The target is an allene oxide cyclase barrel-like domain-containing protein from Nocardioidaceae.

Target sequence: MAVMAVGSTGPAQGSGARQAAGSTVRVYSTNTEESFVDVANDGPGLGDMFVFRSNLARGGHRVGHTGVVCTITSAHHDESQCLGSAKINGQGELTIQGLIAGNPKSFSFAITGGTGAYEGAQGTLTVYEVSNKVERLTFTITH

Starting minibinder: QKKIPVEAFVEAMKEVEKKQKFKDDKQKKRFKDFAESVLIFIVEQGMEIPEDDLDKLVEKFLKDHPNYKDLEDQLKELMEEAKKQANK

Predicted complex (target, then binder):
Amino acid sequence: MAVMAVGSTGPAQGSGARQAAGSTVRVYSTNTEESFVDVANDGPGLGDMFVFRSNLARGGHRVGHTGVVCTITSAHHDESQCLGSAKINGQGELTIQGLIAGNPKSFSFAITGGTGAYEGAQGTLTVYEVSNKVERLTFTITH
Amino acid sequence: QKKIPVEAFVEAMKEVEKKQKFKDDKQKKRFKDFAESVLIFIVEQGMEIPEDDLDKLVEKFLKDHPNYKDLEDQLKELMEEAKKQANK
Repeated sequence: MAVMAVGSTGPAQGSGARQAAGSTVRVYSTNTEESFVDVANDGPGLGDMFVFRSNLARGGHRVGHTGVVCTITSAHHDESQCLGSAKINGQGELTIQGLIAGNPKSFSFAITGGTGAYEGAQGTLTVYEVSNKVERLTFTITH
Repeated sequence: QKKIPVEAFVEAMKEVEKKQKFKDDKQKKRFKDFAESVLIFIVEQGMEIPEDDLDKLVEKFLKDHPNYKDLEDQLKELMEEAKKQANK
């Protein structure tokens, strides 16, 4: 929702053409489990995986959880491809994927789909690091 | 009924940490672990407690984390600083 309208403040609205209305799901994630899988047993390298599970919270209540796997696709560039799902209790699931390199304060993944209330979802997950274990997740959803 | 946003707690944690006089790296790390535990508690349980009932937050946190009872004063300072940050 806090997608700044900077990119959208310039264009005049086309008559007869409509952009899909966006919706926003904002939650905090708290990592509860994580593991590094060293496939070749020789330290971090190509094909190794980081595996994460987090609780999701909104308004002081747990509202879901995530599972995410990131596979190292370049040791040289410290880059991984991530795939994951966020289950929102009573609503459905959202799926995400994308690349991440280094340890950025903020990054984005594509929303690749969903189930239940989120069927047909597209858009962007923006992740903002709040602390070592806490992130703010903003799903900006289009249909 | 006003609720303190997570960002106010993050800023408060920075301000309270600046005031600490750590004797060594072990004490500093323990404070950072304490602050992280408080933030997790706020995110998962504390945001529904009204701003003017911070004593309940302190009591509940220390009940759940008895290993931090010696930091009760710092916790109270953190809560008051978060309230201050939320009102800016």

Nothing here was measured at the bench: the structures and all effects on binding are a model's predictions.

The first variant changed leucine 39 to phenylalanine, isoleucine 40 to valine and valine 43 to histidine, all in the binder's second helix. The predicted result was a large decrease in binding. Leu39 had rested against target Val134, Ile40 against target Thr30 and Lys133, and Val43 against target Tyr28. The variant could not be placed reliably on the target. Larger rings may fit this patch poorly, but no single substitution could be blamed, and the starting design remained the parent.

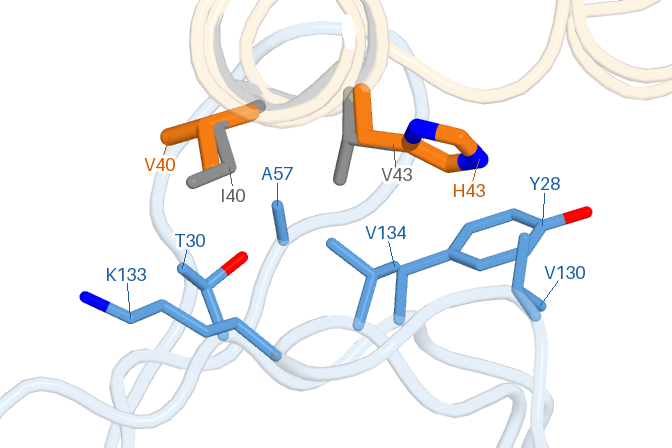
Valine 43 to histidine and isoleucine 40 to valine, overlaid on the parent's pose, with old side chains gray, new ones orange and target residues, including Tyr28, Thr30 and Val134, blue. Throughout, dashed lines are the polar contacts of just the one model drawn; the text counts only contacts that most of the models share.

Glutamine 45 to histidine, in the second helix, likely made a tighter binder, according to the model. Gln45 had only grazed target Gly60, whereas His45 formed a backbone-to-backbone hydrogen bond with it. Binder Glu44 also gained packing against target Thr30 and a hydrogen bond to target Asn55, and binder Met47 settled against target Gly60. Since the new bond at 45 did not use the side chain, the benefit may have come from a small shift in how this segment sat. This variant became the parent.

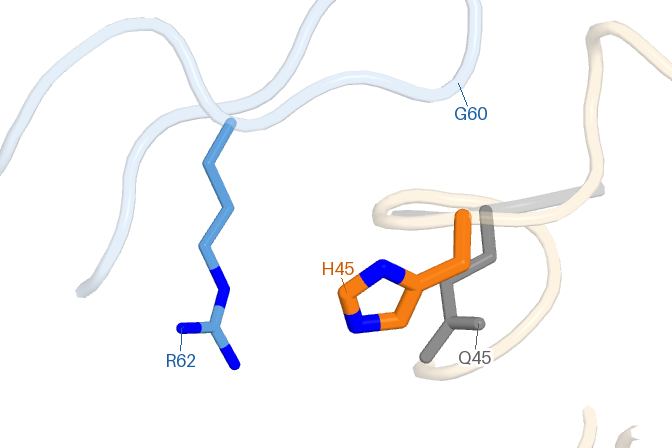
Glutamine 45 to histidine, with target Gly60 and Arg62.

The next variant combined valine 6 to tyrosine in the first helix with leucine 39 to glycine and isoleucine 42 to arginine in the second. Next to the parent, it was predicted to bind far worse. Val6 had leaned on target Tyr28 and Leu39 on target Val134, while Ile42 had hardly reached target Gly60. No dependable bound arrangement emerged. Lost hydrophobic packing, added bulk or a helix loosened by glycine could each have contributed, and none of these substitutions was kept.

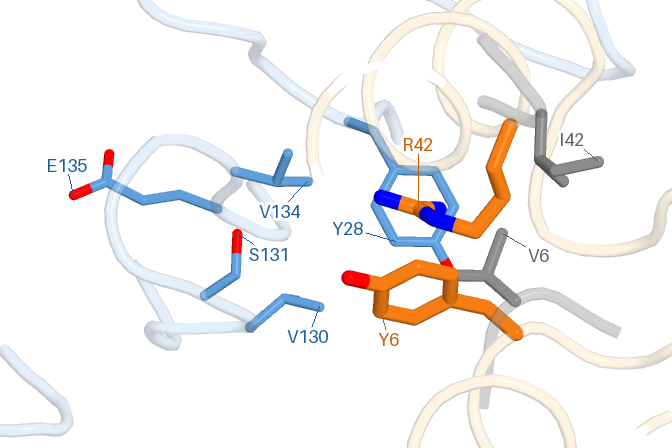
Valine 6 to tyrosine and isoleucine 42 to arginine, overlaid on the parent's pose, with target Tyr28, Val130 and Val134.

For methionine 47 to glycine, in the loop after the second helix, the computed change in binding was a decrease. Met47 had lain across target Gly59 and Gly60, which Gly47 only skimmed. Binder Glu44 also lost its hydrogen bonds to target Thr30 and Asn55, and new packing around target Val130 and Ser131 apparently did not compensate. The cost may therefore have involved the neighbouring Glu44 as much as the missing side chain. The parent was retained.

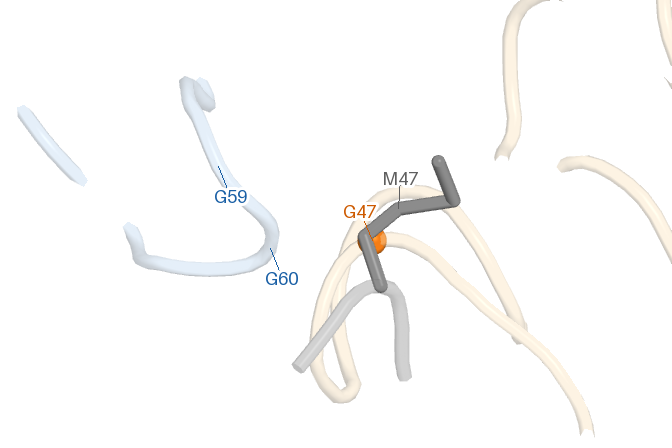
Methionine 47 to glycine, with target Gly59 and Gly60.

Glycine 46 to phenylalanine, at the end of the second helix, was expected to make a much looser binder than the parent. Both residues made only glancing contact with target Gly60, so the position's own contacts did not explain the drop. Nearby, binder Met47 gained contact with target Tyr28, while binder Glu44 lost its packing with target Thr30 and Arg62 and its hydrogen bond to target Asn55. This suggested that, in this parent, the ring disturbed its neighbours. The variant was dropped.

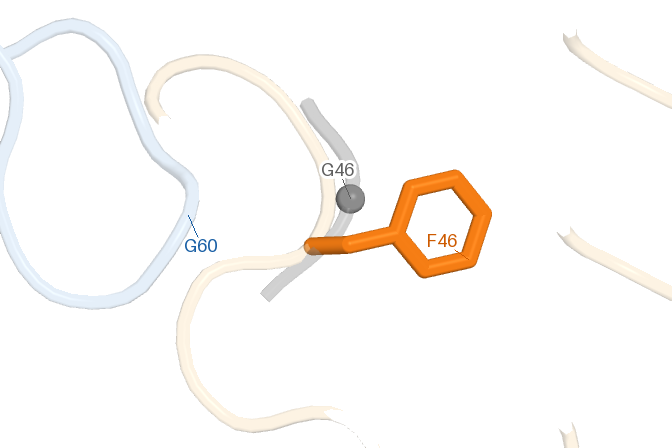
Glycine 46 to phenylalanine, with target Gly60.

Compared with the parent, a second-helix variant carrying valine 43 to isoleucine, glutamate 44 to tyrosine and histidine 45 to glutamine bound worse in the model. Ile43 kept contact with target Tyr28 but not Thr30. Tyr44 lay against target Ala57 and Arg62, giving up glutamate's salt bridge to that arginine and its hydrogen bonds to target Thr30, Asn55 and the His61 backbone. Gln45 lacked the backbone bond to target Gly60. The lost polar contacts were a plausible cause, though the substitutions were not tested separately, and the parent stood.

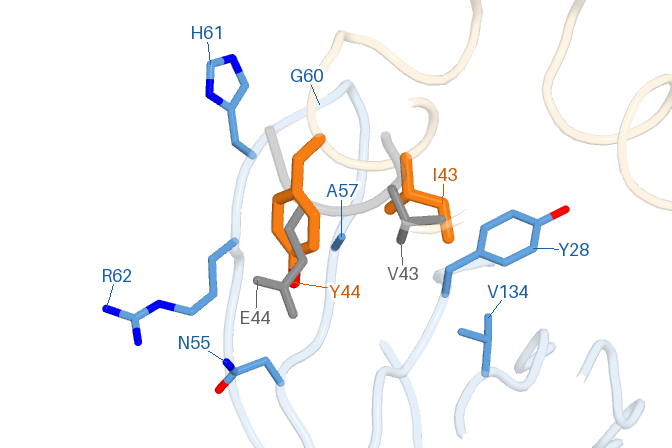
Glutamate 44 to tyrosine and valine 43 to isoleucine, with target Tyr28, Asn55, Ala57 and Arg62.

Changing glutamate 7 to asparagine, in the first helix, decreased predicted binding. Glu7 had hydrogen-bonded to target Tyr28 and formed a salt bridge with target Arg136, whereas Asn7 held no lasting contact. Asparagine is shorter and neutral, so it probably lacked both the reach and the charge for this site. Glu7 stayed.

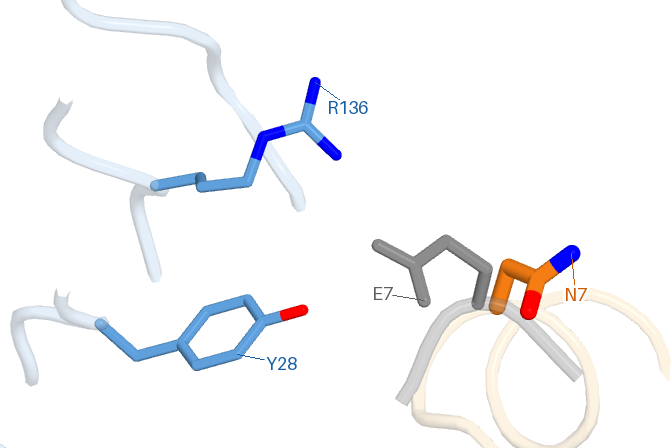
Glutamate 7 to asparagine, with target Tyr28 and Arg136.

Valine 10 to glycine, about a turn further along that helix, gave what the model judged a tighter binder. Both residues only brushed target Val130, but binder Glu7 now nestled against target Tyr28, Tyr128 and Arg136. Glycine usually costs helix stability, but here removing the side chain may have let the first helix sit closer. That apparently outweighed the contacts lost between binder Ile40 and target Lys133, and between binder Glu44 and target Thr30. Gly10 was carried forward in the new parent.

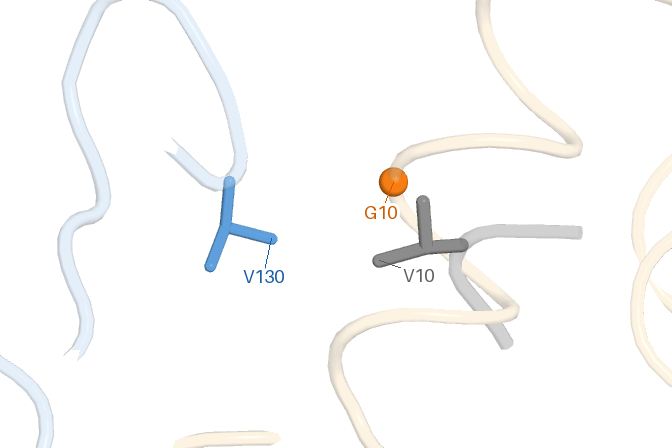
Valine 10 to glycine, with target Val130.

Beside this parent, the histidine 45 to asparagine variant was predicted to bind about equally well. His45 by now made only slight contact with target Gly60, and Asn45 did the same, so the ring seemed to offer nothing special. The parent kept His45.

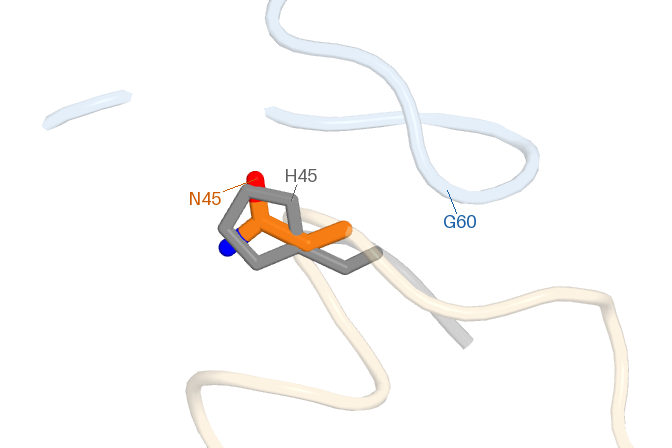
Histidine 45 to asparagine, with target Gly60.

Glutamate 7 to serine and lysine 14 to asparagine in the first helix came together with glutamate 36 to tryptophan and glutamate 44 to isoleucine in the second. Computed binding fell sharply. In the parent, Glu7 and Glu44 had paired with target Arg136 and Arg62 respectively, and Glu36 had hydrogen-bonded to target Ser131 and the Lys133 backbone. Removing Lys14 might have eased repulsion from target Lys105, but losing the acidic side chains presumably mattered more. The variant's placement was too uncertain to check this, and it was discarded.

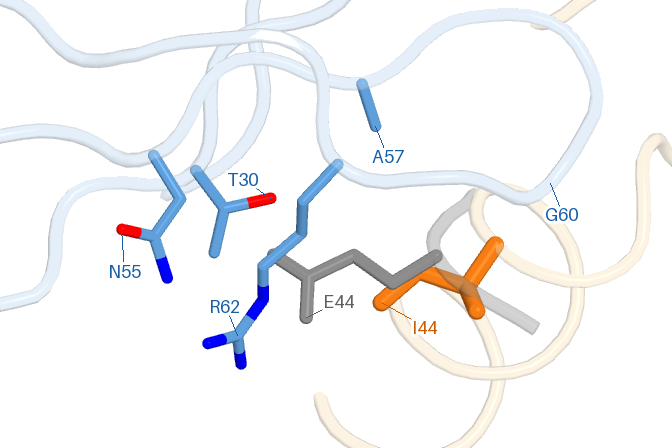
Glutamate 44 to isoleucine, overlaid on the parent's pose, with target Thr30, Asn55 and Arg62.

Another variant changed histidine 45 to asparagine, glycine 46 to phenylalanine, isoleucine 49 to valine and proline 50 to aspartate, spanning the end of the second helix and the following loop. Together they were predicted to make a tighter binder. Asn45 still just skimmed target Gly60, Phe46 picked up faint contact with target Gly59 and Gly60, and positions 49 and 50 stayed out of steady contact. Further away, binder Glu36 gained a hydrogen bond to the backbone of target Asn132.

These contacts explained little, and no one substitution could take the credit. Phe46 had been very costly alone in an earlier parent, so its effect seemed to depend on the surrounding sequence. All four substitutions passed into the new parent.

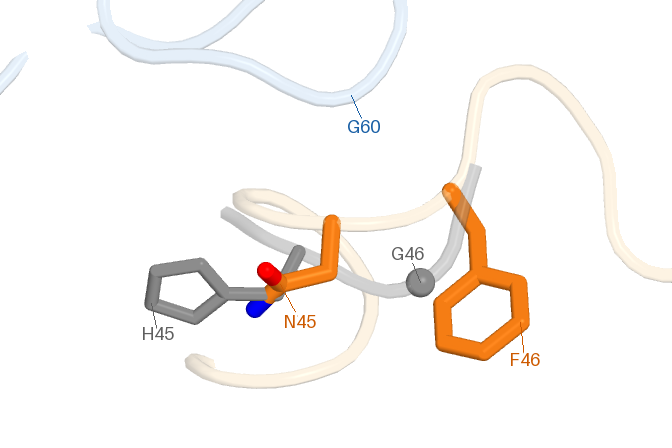
Glycine 46 to phenylalanine and histidine 45 to asparagine, with target Gly60.

Set against that parent, the glycine 10 to alanine variant was modelled as binding worse. Ala10 made firmer contact with target Val130, but binder Glu7 lost its packing against target Tyr128 and Arg136, and binder Glu11 lost a salt bridge to target Lys105. Even a methyl group may have propped the first helix away from the target, which would also fit glycine's advantage over valine. Gly10 was retained.

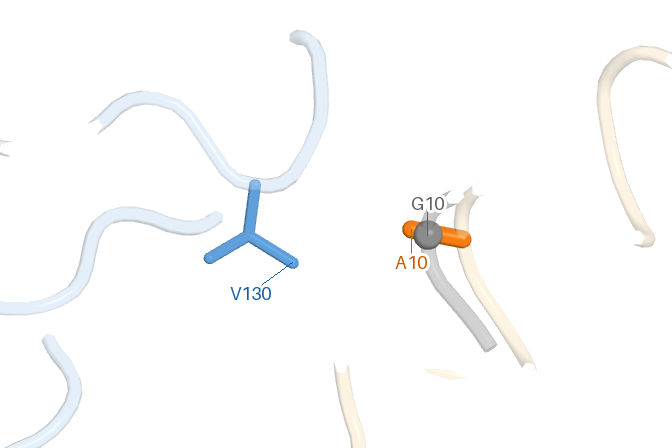
Glycine 10 to alanine, with target Val130.

With glutamate 44 to glutamine, predicted binding went down. Glu44 had lain against target Arg62 in a salt bridge, while the similarly sized but neutral Gln44 only grazed target Gly60 and His61. Binder Met13 also lost contact with target Ser131, and binder Glu36 lost its bond to target Asn132. The missing charge may have mattered in this parent, though its effect could not be separated from those wider shifts. The parent was unchanged.

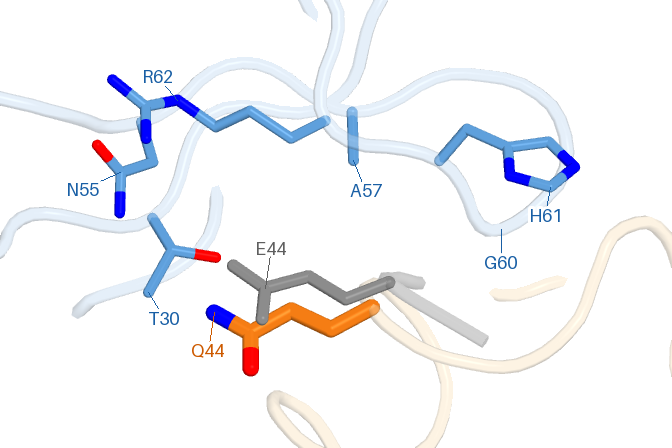
Glutamate 44 to glutamine, with target Gly60, His61 and Arg62.

Glutamate 7 to serine, valine 16 to isoleucine, isoleucine 40 to alanine and methionine 47 to glutamate together made a looser binder, by the model's estimate. Ser7 lost glutamate's interactions with target Tyr28, Tyr128 and Arg136 and merely brushed target Val130. Ala40 still met target Thr30, Glu47 still met target Gly59, and position 16, in the first helix, had no stable contact either way. Given the earlier asparagine result, losing Glu7 was the likeliest cause, though it was not isolated here. The variant was set aside.

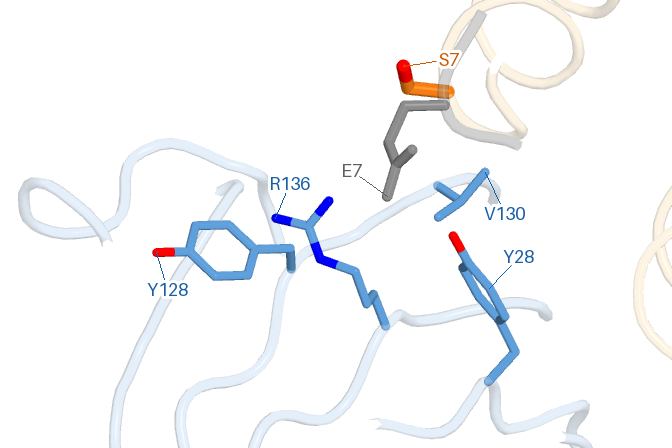
Glutamate 7 to serine, with target Tyr28, Tyr128, Val130 and Arg136.

The valine 6 to isoleucine variant was expected to bind about as well as the parent. Both branched hydrophobic side chains rested on target Tyr28, suggesting room for an extra carbon but little reward for it. Val6 stayed.

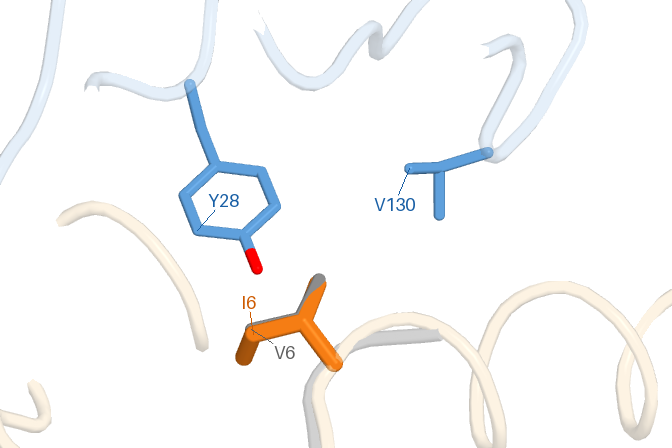
Valine 6 to isoleucine, with target Tyr28 and Val130.

Lysine 2 to leucine near the binder's N terminus, valine 58 to glycine in its third helix and asparagine 87 to lysine in its fourth produced essentially no change in computed binding. None of these positions held steady contact with the target before or after, which fit the result. The parent was kept.

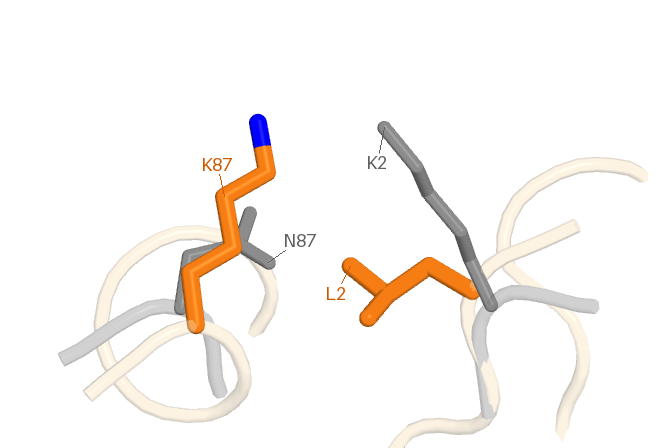
Lysine 2 to leucine and asparagine 87 to lysine, with no target residue near enough to draw.

Combining lysine 2 to leucine, glutamate 44 to asparagine and methionine 47 to glycine was predicted to give a tighter binder than the parent. Leu2 stayed clear of the interface. Asn44 gave up the salt bridge to target Arg62 for light contact with target Ala57, Gly60 and His61, and Gly47 only skimmed target Gly59 and Gly60. Binder Met13 lost contact with target Ser131, and binder Glu36 lost its bonds to the backbone of target Asn132 and Lys133.

These losses did not account for the gain. Gly47 and a neutral residue at 44 had each fared worse alone, so the two positions may have been coupled, although a role for Leu2 was not excluded. All three substitutions were kept.

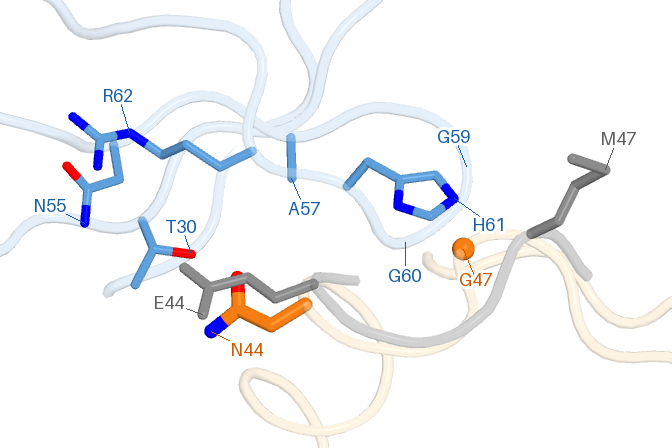
Glutamate 44 to asparagine and methionine 47 to glycine, with target Ala57, Gly59, Gly60, His61 and Arg62.

That variant was the best overall, with a confidently modelled interface and far better predicted binding than the start. It carried Leu2, Gly10, Asn44, Asn45, Phe46, Gly47, Val49 and Asp50 in place of the original residues.

Final sequence: QLKIPVEAFGEAMKEVEKKQKFKDDKQKKRFKDFAESVLIFIVNNFGEVDEDDLDKLVEKFLKDHPNYKDLEDQLKELMEEAKKQANK

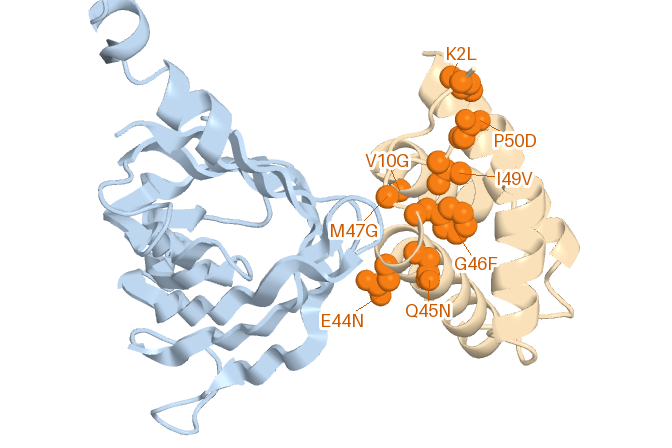
The whole final complex, with the target pale blue, the binder pale orange and side chains that differ from the start as orange spheres.

Against this target, the predictions favored an interface carried by the binder's first two helices. On the first, they favored glutamate at 7 to engage target Tyr28, Tyr128 and Arg136, valine or isoleucine at 6 against target Tyr28, and glycine at 10. Binder Glu11 paired with target Lys105, while the possible repulsion from binder Lys14 was never tested alone. On the second helix, the best design kept Glu36 against target Ser131 and Lys133, along with aliphatic side chains: Leu39 on target Val130 and Val134, Ile40 on target Thr30, and Val43 on target Tyr28. Those positions were changed only in combinations, so their individual needs were less certain.

The predictions argued against a short, neutral residue at binder position 7, against alanine or valine at 10, and against combinations that put rings or glycine into the aliphatic patch. At binder positions 44 to 50, they favored Asn44, Asn45, Phe46, Gly47, Val49 and Asp50 as a set, and single substitutions were a poor guide to how combinations in that stretch would fare.